Mutating an antibody Fv against a DprA winged helix domain

The binder covers a largely helical patch, with neighbouring loops and the edge of a sheet, on a DprA winged helix domain-containing protein from Nitrospirota. All structures and binding effects here are computed predictions rather than bench measurements.

Target: MVPSPVSLESATLVRDLLSVRRSVTLEQLVALLPELTWNQVFTTVDELSRRGEILLFRRGFTYEVEWSAARPKTFFCVG

Starting Fv: VH: EVKLLESGPGLVAPSESLSITCTISGFSQTSNAVSWIRQPPGKGLEWLGVIYGKGSQEFNSLFKSRLSITRDNSKSQVFLEMDSLQTDDTAMYYCAKSDIGIDMAYWGQGTSVTVSS VL: EIVMTQSPKFMSTSIGDRVNITCKATQNVGNNVTWYQQKPGQSPQALIFLANRRKTGVPARFTGSGSGTDFTLTINNVKSEDLADYFCLQTSQSPDTFGSGTKLEIK

Here is the predicted structure of the unmutated complex.
């Protein structure tokens, strides 16, 4: 199942921000995306992290979101 | 190929407002963020702000009180407006578009703005 | 605001030389540094992004190095077309800030 239209739009917004800021805190991301709720931002970041597009780090009481310089492998063929 | 073209007024009187249009052509699937930068004569580059694809923005705090950046995605245009111009706002004004991992990857040719009585 | 201190301000060099241009950040910027070339009468063009990655089409004689606070652009085997101003940019924290620039002249 592909993500909902809101989820796809949210992913595009996060990618836009990371094209300008390679690394941001979750608080900065939420502040820069006022059209999204905190839950939408977190869900989007979590999904992009599972895909390997970004890295999510816990730093004390906050999270850092970082664009992944190591691209996901392009082959996923396993028998 | 992505291309950007700035169009502005050329000459502006002190205390008046500046309006510049950045027209973007070509296709990019990786980022829609557009930045504004200026370069005073014989000086370095000064970042003014950025607008993201859906309209959220970041501004240089030095200019935030008199600066507005907006966009019209149906026309592929981004707009810079600056109020209360002074002679030290004389500069070449550029728009620039980011790409994944490359900040301000594509620049327009710039438009010259002179603030003079 | 993060200040990018760029040196030297001016450099005069000969074709075939190796040139190093440095930027030092007042705070850790990770690898969030882009190097630009601005030839006379032209707008800036990106050369190096993420501190050490060459943009497609940029000659291999341009290399970037460094992380954290100290960054270097190296031009090996300088050519006449390398006459330009060079700028670093940090994008780790808003506002984005450029180095003051280095004017490279060819003897």
């Amino acid at each position: 199942m592909v993500p909902s239209p809101v989820s796809l739009e949210s992913a595009t917004l996060v990618r836009d921000l990371l094209s300008v800021r390679r690394s941001v805190t979750l608080e900065q991301l939420v502040a820069l995306l006022p059209e999204l709720t905190w839950n939408q931002v977190f869900t989007t970041v979590d999904e992009l992290s599972r895909r390997g597009e970004i890295l999510l780090f816990r730093r004390g009481f906050t999270y850092e979101v970082e664009w992944s310089a190591a691209r996901p492998k392009t082959f996923f063929c396993v028998g | 190929e992505v291309k950007l073209l700035e169009s502005g007024p050329g000459l502006v009187a002190p205390s008046e407002s500046l309006s510049i249009t950045c027209t973007i052509s070509g296709f990019s699937q990786t980022s829609n963020a557009v930045s504004w930068i200026r370069q005073p004569p014989g000086k370095g580059l000064e970042w003014l702000g950025v607008i993201y694809g859906k309209g959220s923005q970041e501004f240089n705090s030095l200019f935030k009180s008199r600066l507005s950046i907006t966009r019209d995605n149906s026309k592929s245009q981004v707009f810079l407006e600056m109020d209360s111009l002074q002679t030290d706002d004389t500069a070449m004004y550029y728009c620039a578009k980011s790409d994944i991992g490359i900040d301000m990857a594509y620049w327009g040719q710039g438009t010259s703005v002179t603030v003079s009585s | 605001e993060i200040v990018m201190t760029q040196s030297p301000k001016f450099m005069s060099t000969s074709i075939g030389d190796r040139v190093n241009i440095t930027c030092k950040a007042t705070q850790n910027v990770g690898n969030n540094v882009t190097w630009y070339q601005q030839k006379p009468g032209q707008s800036p063009q990106a050369l190096i992004f993420l501190a050490n990655r060459r943009k497609t089409g940029v000659p291999a004689r341009f290399t970037g190095s460094g992380s954290g606070t100290d960054f270097t652009l190296t031009i090996n085997n300088v050519k006449s077309e390398d006459l330009a101003d060079y700028f670093c940019l940090q994008t780790s924290q808003s506002p984005d800030t450029f180095g003051s620039g280095t004017k490279l002249e060819i003897k």

Binder residues carry H: for the heavy chain or L: for the light, numbered sequentially along each chain rather than by an antibody scheme. Target residues have no prefix. Each candidate is made from, and compared with, the parent, meaning the best design so far.

1. Does H:I100L + L:S94W bind better or worse than the parent? H:I100, in CDR-H3, packs against W67, while L:S94, in CDR-L3, grazes R21. Result: Far worse, by prediction, and the starting design stays. No reliable pose emerges. Tryptophan may be too bulky beside R21, or leucine may fit W67 poorly.

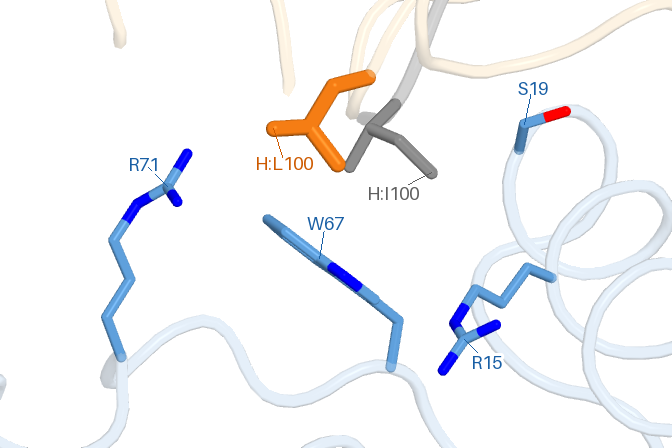
H:I100L, laid onto the parent's pose near S19 and W67, with the old side chain gray, the new one orange and target residues blue. In every panel, a dashed line is a polar contact in that particular model; only those that persist from model to model count as bonds in the text.

2. Briefly, how does H:S31D + L:N32Q affect binding? H:S31 hydrogen-bonds to S19, and L:N32 rests against R22. Result: It is predicted to impair it. The complex is too uncertain to read. Aspartate might be unwelcome near the acidic D16, and the longer glutamine might sit badly against R22.

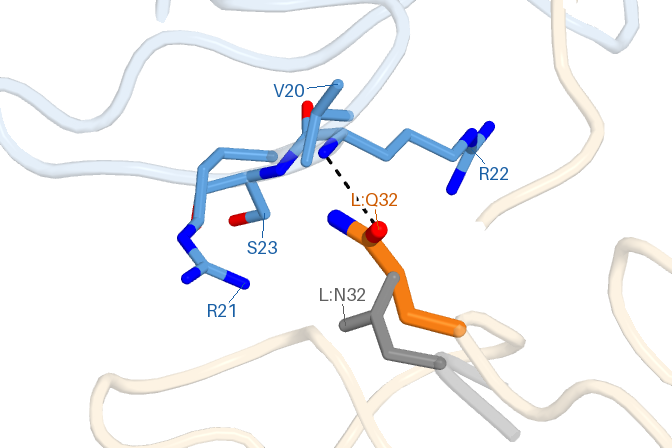
L:N32Q beside V20, R21 and R22.

3. Could H:D103Y + L:D96Q cost the binder some grip? H:D103 only brushes S19 and V20, whereas L:D96 forms a salt bridge with R21. Result: Yes, the modelled grip loosens, with no dependable pose. Neutral glutamine cannot keep a salt bridge, which is a plausible cause, though the large tyrosine may contribute.

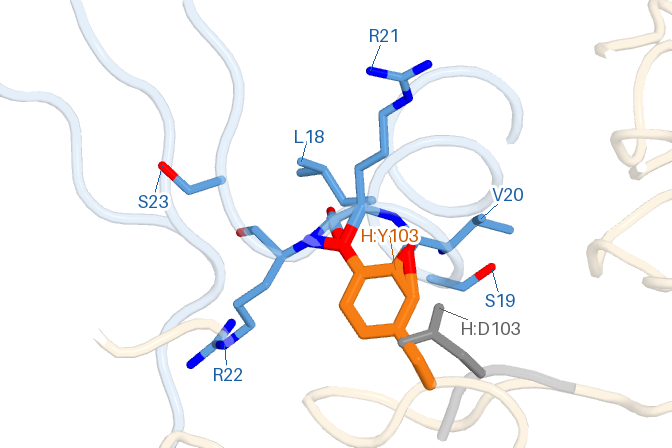
H:D103Y near S19, V20 and R21.

4. What does H:N32E + H:A33L do to binding? In CDR-H1, the backbone of H:N32 hydrogen-bonds to D16, and H:A33 lightly touches D16, S19 and V20. Result: It greatly weakens predicted binding. The binder cannot be placed with confidence. Glutamate could repel D16, and leucine could crowd a spot where the loop runs close to the helix.

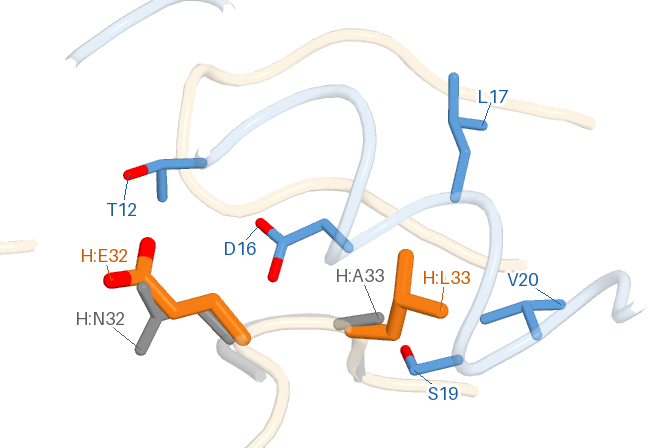
H:N32E + H:A33L, laid onto the parent's pose by D16, S19 and V20.

5. Is binding up, down or flat after L:T91A + L:S94A? L:T91 hydrogen-bonds to R21 through its backbone, and L:S94 skims the same arginine. Result: Up in the prediction, and this becomes the parent. Both contacts survive, as suits a bond that needs no particular side chain, while L:L50 loses its packing on W67. The contacts do not explain the gain.

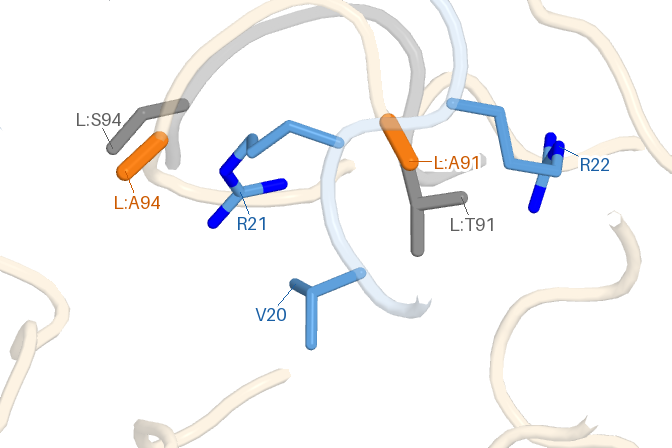
L:T91A + L:S94A around R21, with V20 and R22.

6. Does H:S98L + H:I102N bind better or worse than the parent? Both sit in CDR-H3 with only slight contacts, H:S98 to S19 and V20, and H:I102 to S19 and R22. Result: Neither; predicted binding is about the same, and the parent stays. The pose shifts, leaving H:L98 brushing S19 and H:N102 brushing W67, A69 and A70. One set of marginal contacts seems to replace another.

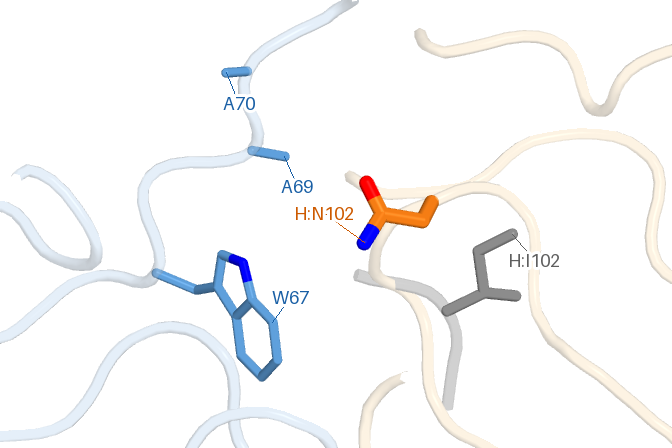
H:I102N near W67, A69 and A70, with the parent laid onto the new pose.

7. In brief, what comes of H:G55R + L:N31D? In this parent, neither H:G55 in CDR-H2 nor L:N31 in CDR-L1 holds a steady contact. Result: Predicted binding improves greatly, and both mutations are kept. H:R55 packs on P34 and E35, hydrogen-bonds to the P34 backbone and uses its own backbone to bond with E35. H:S56 gains a backbone bond to E35 too, and L:D31 forms a salt bridge with R22. These new anchors apparently outweigh the loss of the H:G53 bond to D16 and the H:K54 packing on L13, though their shares cannot be separated.

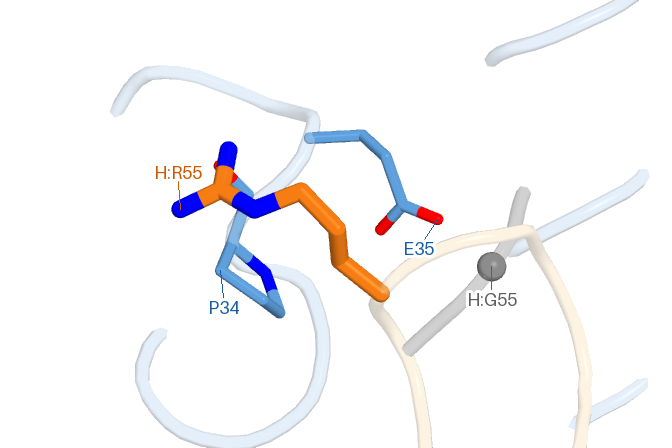
H:G55R with P34 and E35, the parent laid onto the new pose.

8. Could H:S31V + H:S56D loosen the binder's hold? H:S31 now grazes D16. H:S56 hydrogen-bonds to the L32 backbone, packs on L33, and bonds to E35 through both backbone and side chain. Result: Yes, the computed hold loosens greatly. H:V31 packs on S19, but H:D56 keeps only the L33 packing, and H:R55 loses its contacts with E35. The likely trouble is that a hydroxyl able to donate a hydrogen bond gives way to a negative charge close to E35.

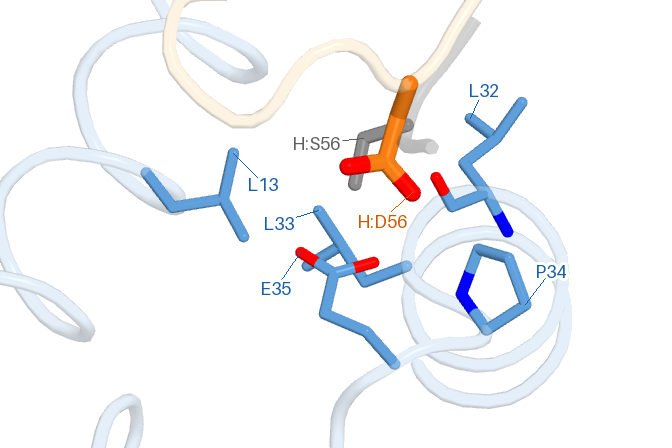
H:S56D beside L32, L33 and E35.

9. What does H:Y52L + L:D31R do to binding? The H:Y52 ring lies across D16, L17 and V20 on the helix, and L:D31 pairs with R22. Result: It sharply weakens binding in the model, and no trustworthy pose remains. Leucine offers less surface than the ring, and arginine would face R22 with a like charge, so either could be responsible.

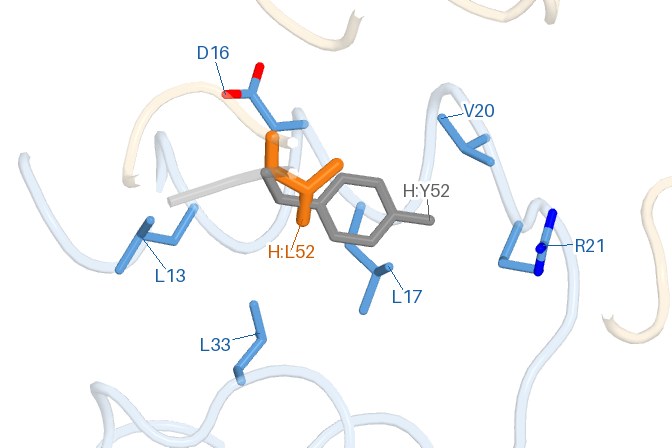
H:Y52L near D16, L17 and V20.

10. Up, down or flat after H:K54N + L:S92K? H:K54 makes a backbone hydrogen bond to E35, and L:S92 is in slight contact with R21. Result: Down, as predicted. H:N54 packs on L13 and E35 and hydrogen-bonds to E35 and the L32 backbone, while L:K92 forms a salt bridge with E64. H:G53 regains D16 and H:S56 packs on L32. Yet H:R55 lets go of E35, and H:S56 loses its backbone bond there. The existing hold on E35 may be worth more than all these additions.

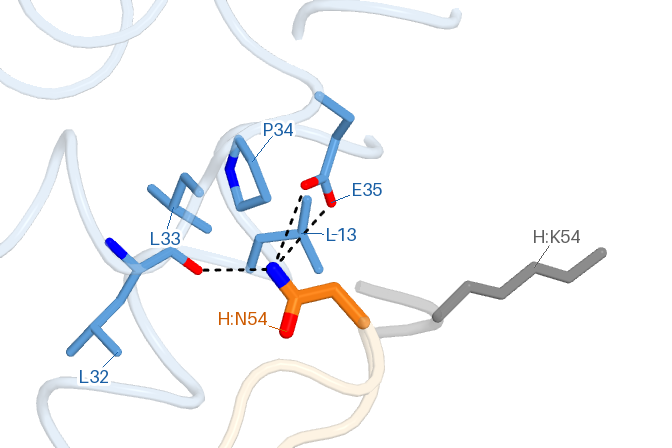
H:K54N among L13, L32 and E35.

11. Is H:N32T + H:G53M a better or worse binder than the parent? H:N32 has its backbone bond to D16, and H:G53 lightly touches L13 and E35. Result: Worse; expected binding drops. H:T32 keeps that bond and adds another to D16, while H:M53 packs on E9, T12 and L13. The contacts do not account for the decline, although replacing a flexible glycine may strain CDR-H2.

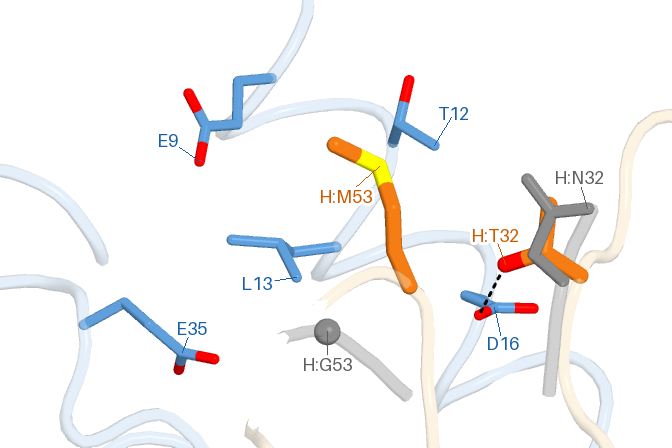
H:N32T + H:G53M near E9, T12, L13 and D16.

12. Briefly, how does binding fare with H:Y52L + L:R53L? H:Y52 spans D16, L17 and V20, while L:R53, in CDR-L2, just reaches A69. Result: The pair impairs predicted binding. H:L52 still packs on D16 and L17 but misses V20, and L:L53 has no stable contact. The shorter reach at H:52 is the likelier cause. The milder drop than in candidate 9 suggests that the charge reversal there did harm of its own.

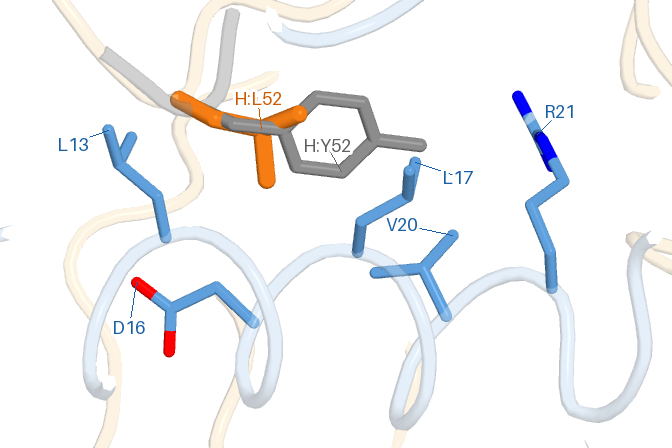
H:Y52L against D16 and L17, with V20 nearby.

13. Could H:Y52N + H:D103E cost some grip? H:Y52 again starts on D16, L17 and V20, and H:D103 grazes V20. Result: Yes, much of the predicted grip goes, and the pose is unreliable. Small, polar asparagine would cover L17 and V20 poorly. Every replacement of the tyrosine has fared worse, which points to the ring, although each came with a second mutation.

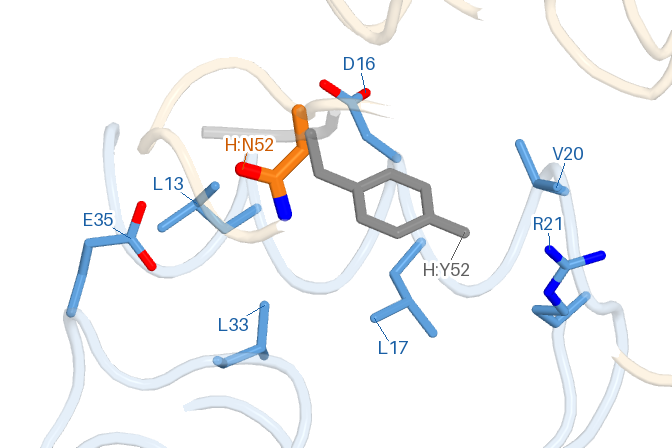
H:Y52N, laid onto the parent's pose by D16, L17 and V20.

14. What does H:T30K + H:R55H do to binding? H:T30 brushes D16, while H:R55 packs on and hydrogen-bonds to both P34 and E35. Result: Nothing notable; computed binding holds steady, and the parent stays. H:K30 still only brushes D16. H:H55 gives up P34 but keeps the packing and backbone bond at E35, suggesting that E35 is the more important partner and that arginine is not essential.

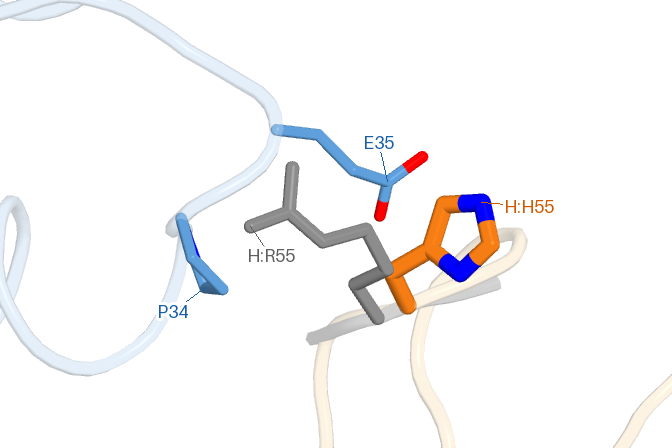
H:R55H beside P34 and E35.

15. Up, down or flat after H:I100P + L:G30K? H:I100 packs on W67, and L:G30, in CDR-L1, has no lasting contact. Result: Up in the model, giving a new parent. H:P100 still packs on W67, and L:K30 forms a salt bridge with the strand residue E64. The charge pair may help, as may a stiffer CDR-H3. Candidate 10 shows, however, that reaching E64 does not guarantee a gain.

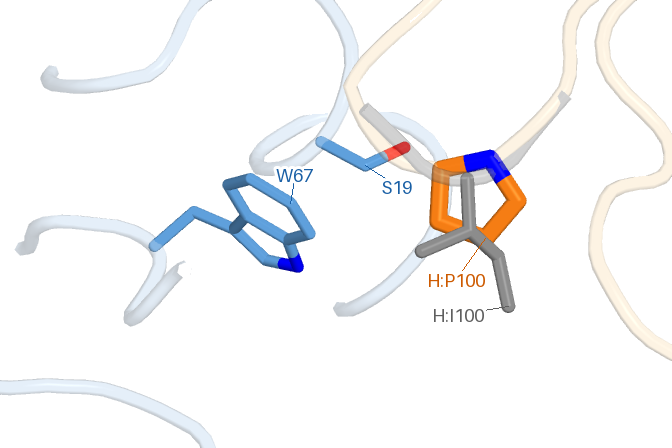
H:I100P near W67 and S19.

16. Does H:S31E + L:A94E bind better or worse than the parent? Here H:S31 hydrogen-bonds to D16, and L:A94 skims R21. Result: Far worse; modelled binding drops steeply. H:E31 sits close to the like-charged E9, and L:E94 makes no salt bridge with R21. H:A33, H:G101 and H:D103 gain contacts with D16, S19 and V20 respectively, but H:S56 loses L33 and both bonds to E35. Repulsion may shift the binder and loosen that anchor.

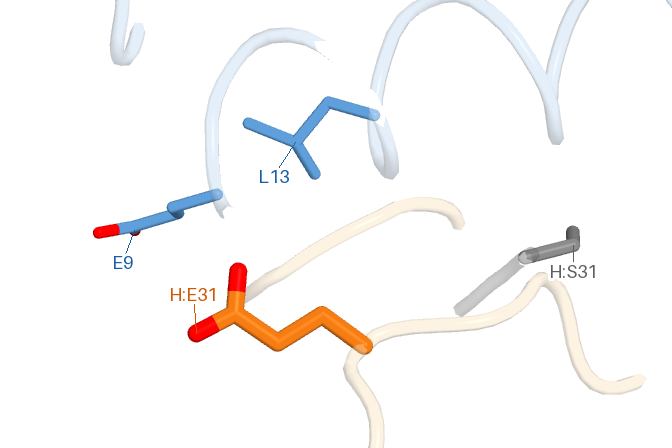
H:S31E near E9 and L13, with the parent laid onto the new pose.

17. In brief, what comes of H:S98L + H:D103P? Both CDR-H3 residues make only glancing contact with V20. Result: Predicted binding improves, and the pair is kept. H:L98 packs on D16 and V20, while H:P103 has no steady contact. H:A33 gains packing and a backbone bond at D16, as H:S31 loses its bond there and L:L50 leaves R22. Leucine probably fills space against the helix. It brought no evident gain in candidate 6, so the proline or other changes since then may help seat it.

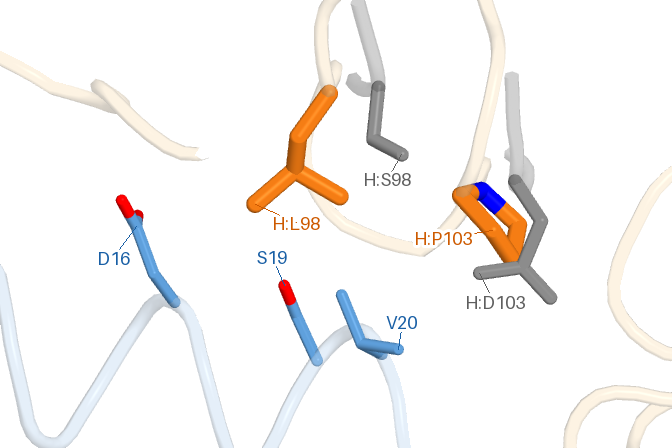
H:S98L + H:D103P near D16, S19 and V20.

Candidate 17 is the best design overall, with a confidently modelled interface and predicted binding far better than the start. It carries H:G55R + H:S98L + H:I100P + H:D103P and L:G30K + L:N31D + L:T91A + L:S94A.

Final Fv: VH: EVKLLESGPGLVAPSESLSITCTISGFSQTSNAVSWIRQPPGKGLEWLGVIYGKRSQEFNSLFKSRLSITRDNSKSQVFLEMDSLQTDDTAMYYCAKLDPGIPMAYWGQGTSVTVSS VL: EIVMTQSPKFMSTSIGDRVNITCKATQNVKDNVTWYQQKPGQSPQALIFLANRRKTGVPARFTGSGSGTDFTLTINNVKSEDLADYFCLQASQAPDTFGSGTKLEIK

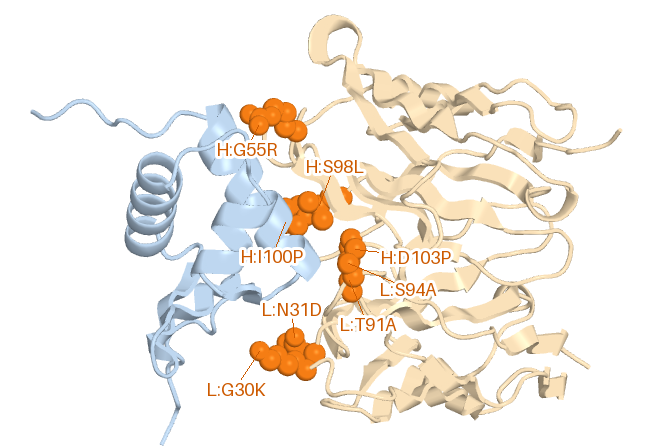
The whole final complex, with the target pale blue, the binder pale orange and side chains that differ from the start as orange spheres.

What does this target want from a binder? Mutations always came in pairs, so each preference is an inference. On the helix, the predictions favor an aromatic ring at H:52 across D16, L17 and V20, leucine at H:98, and backbone bonds to D16 from H:N32 and a small H:A33. On the loop from L32 to E35, they favor serine at H:56 and backbone bonds to E35 from H:54 through H:56, with arginine or histidine at H:55. At the arginines they favor acids, H:E58 and L:D96 for R21 and L:D31 for R22, supported by L:N32 and the backbone of L:A91. Contacts with E64 and W67 look less secure, as neither stands out in the final model.

The predictions disfavor acids at H:31, H:32 or H:56, near the target's E9, D16 and E35. They also disfavor removing the acids that face R21 and R22, shrinking H:Y52, enlarging H:A33, H:G53 or L:A94, and gaining contacts at the expense of the hold on E35.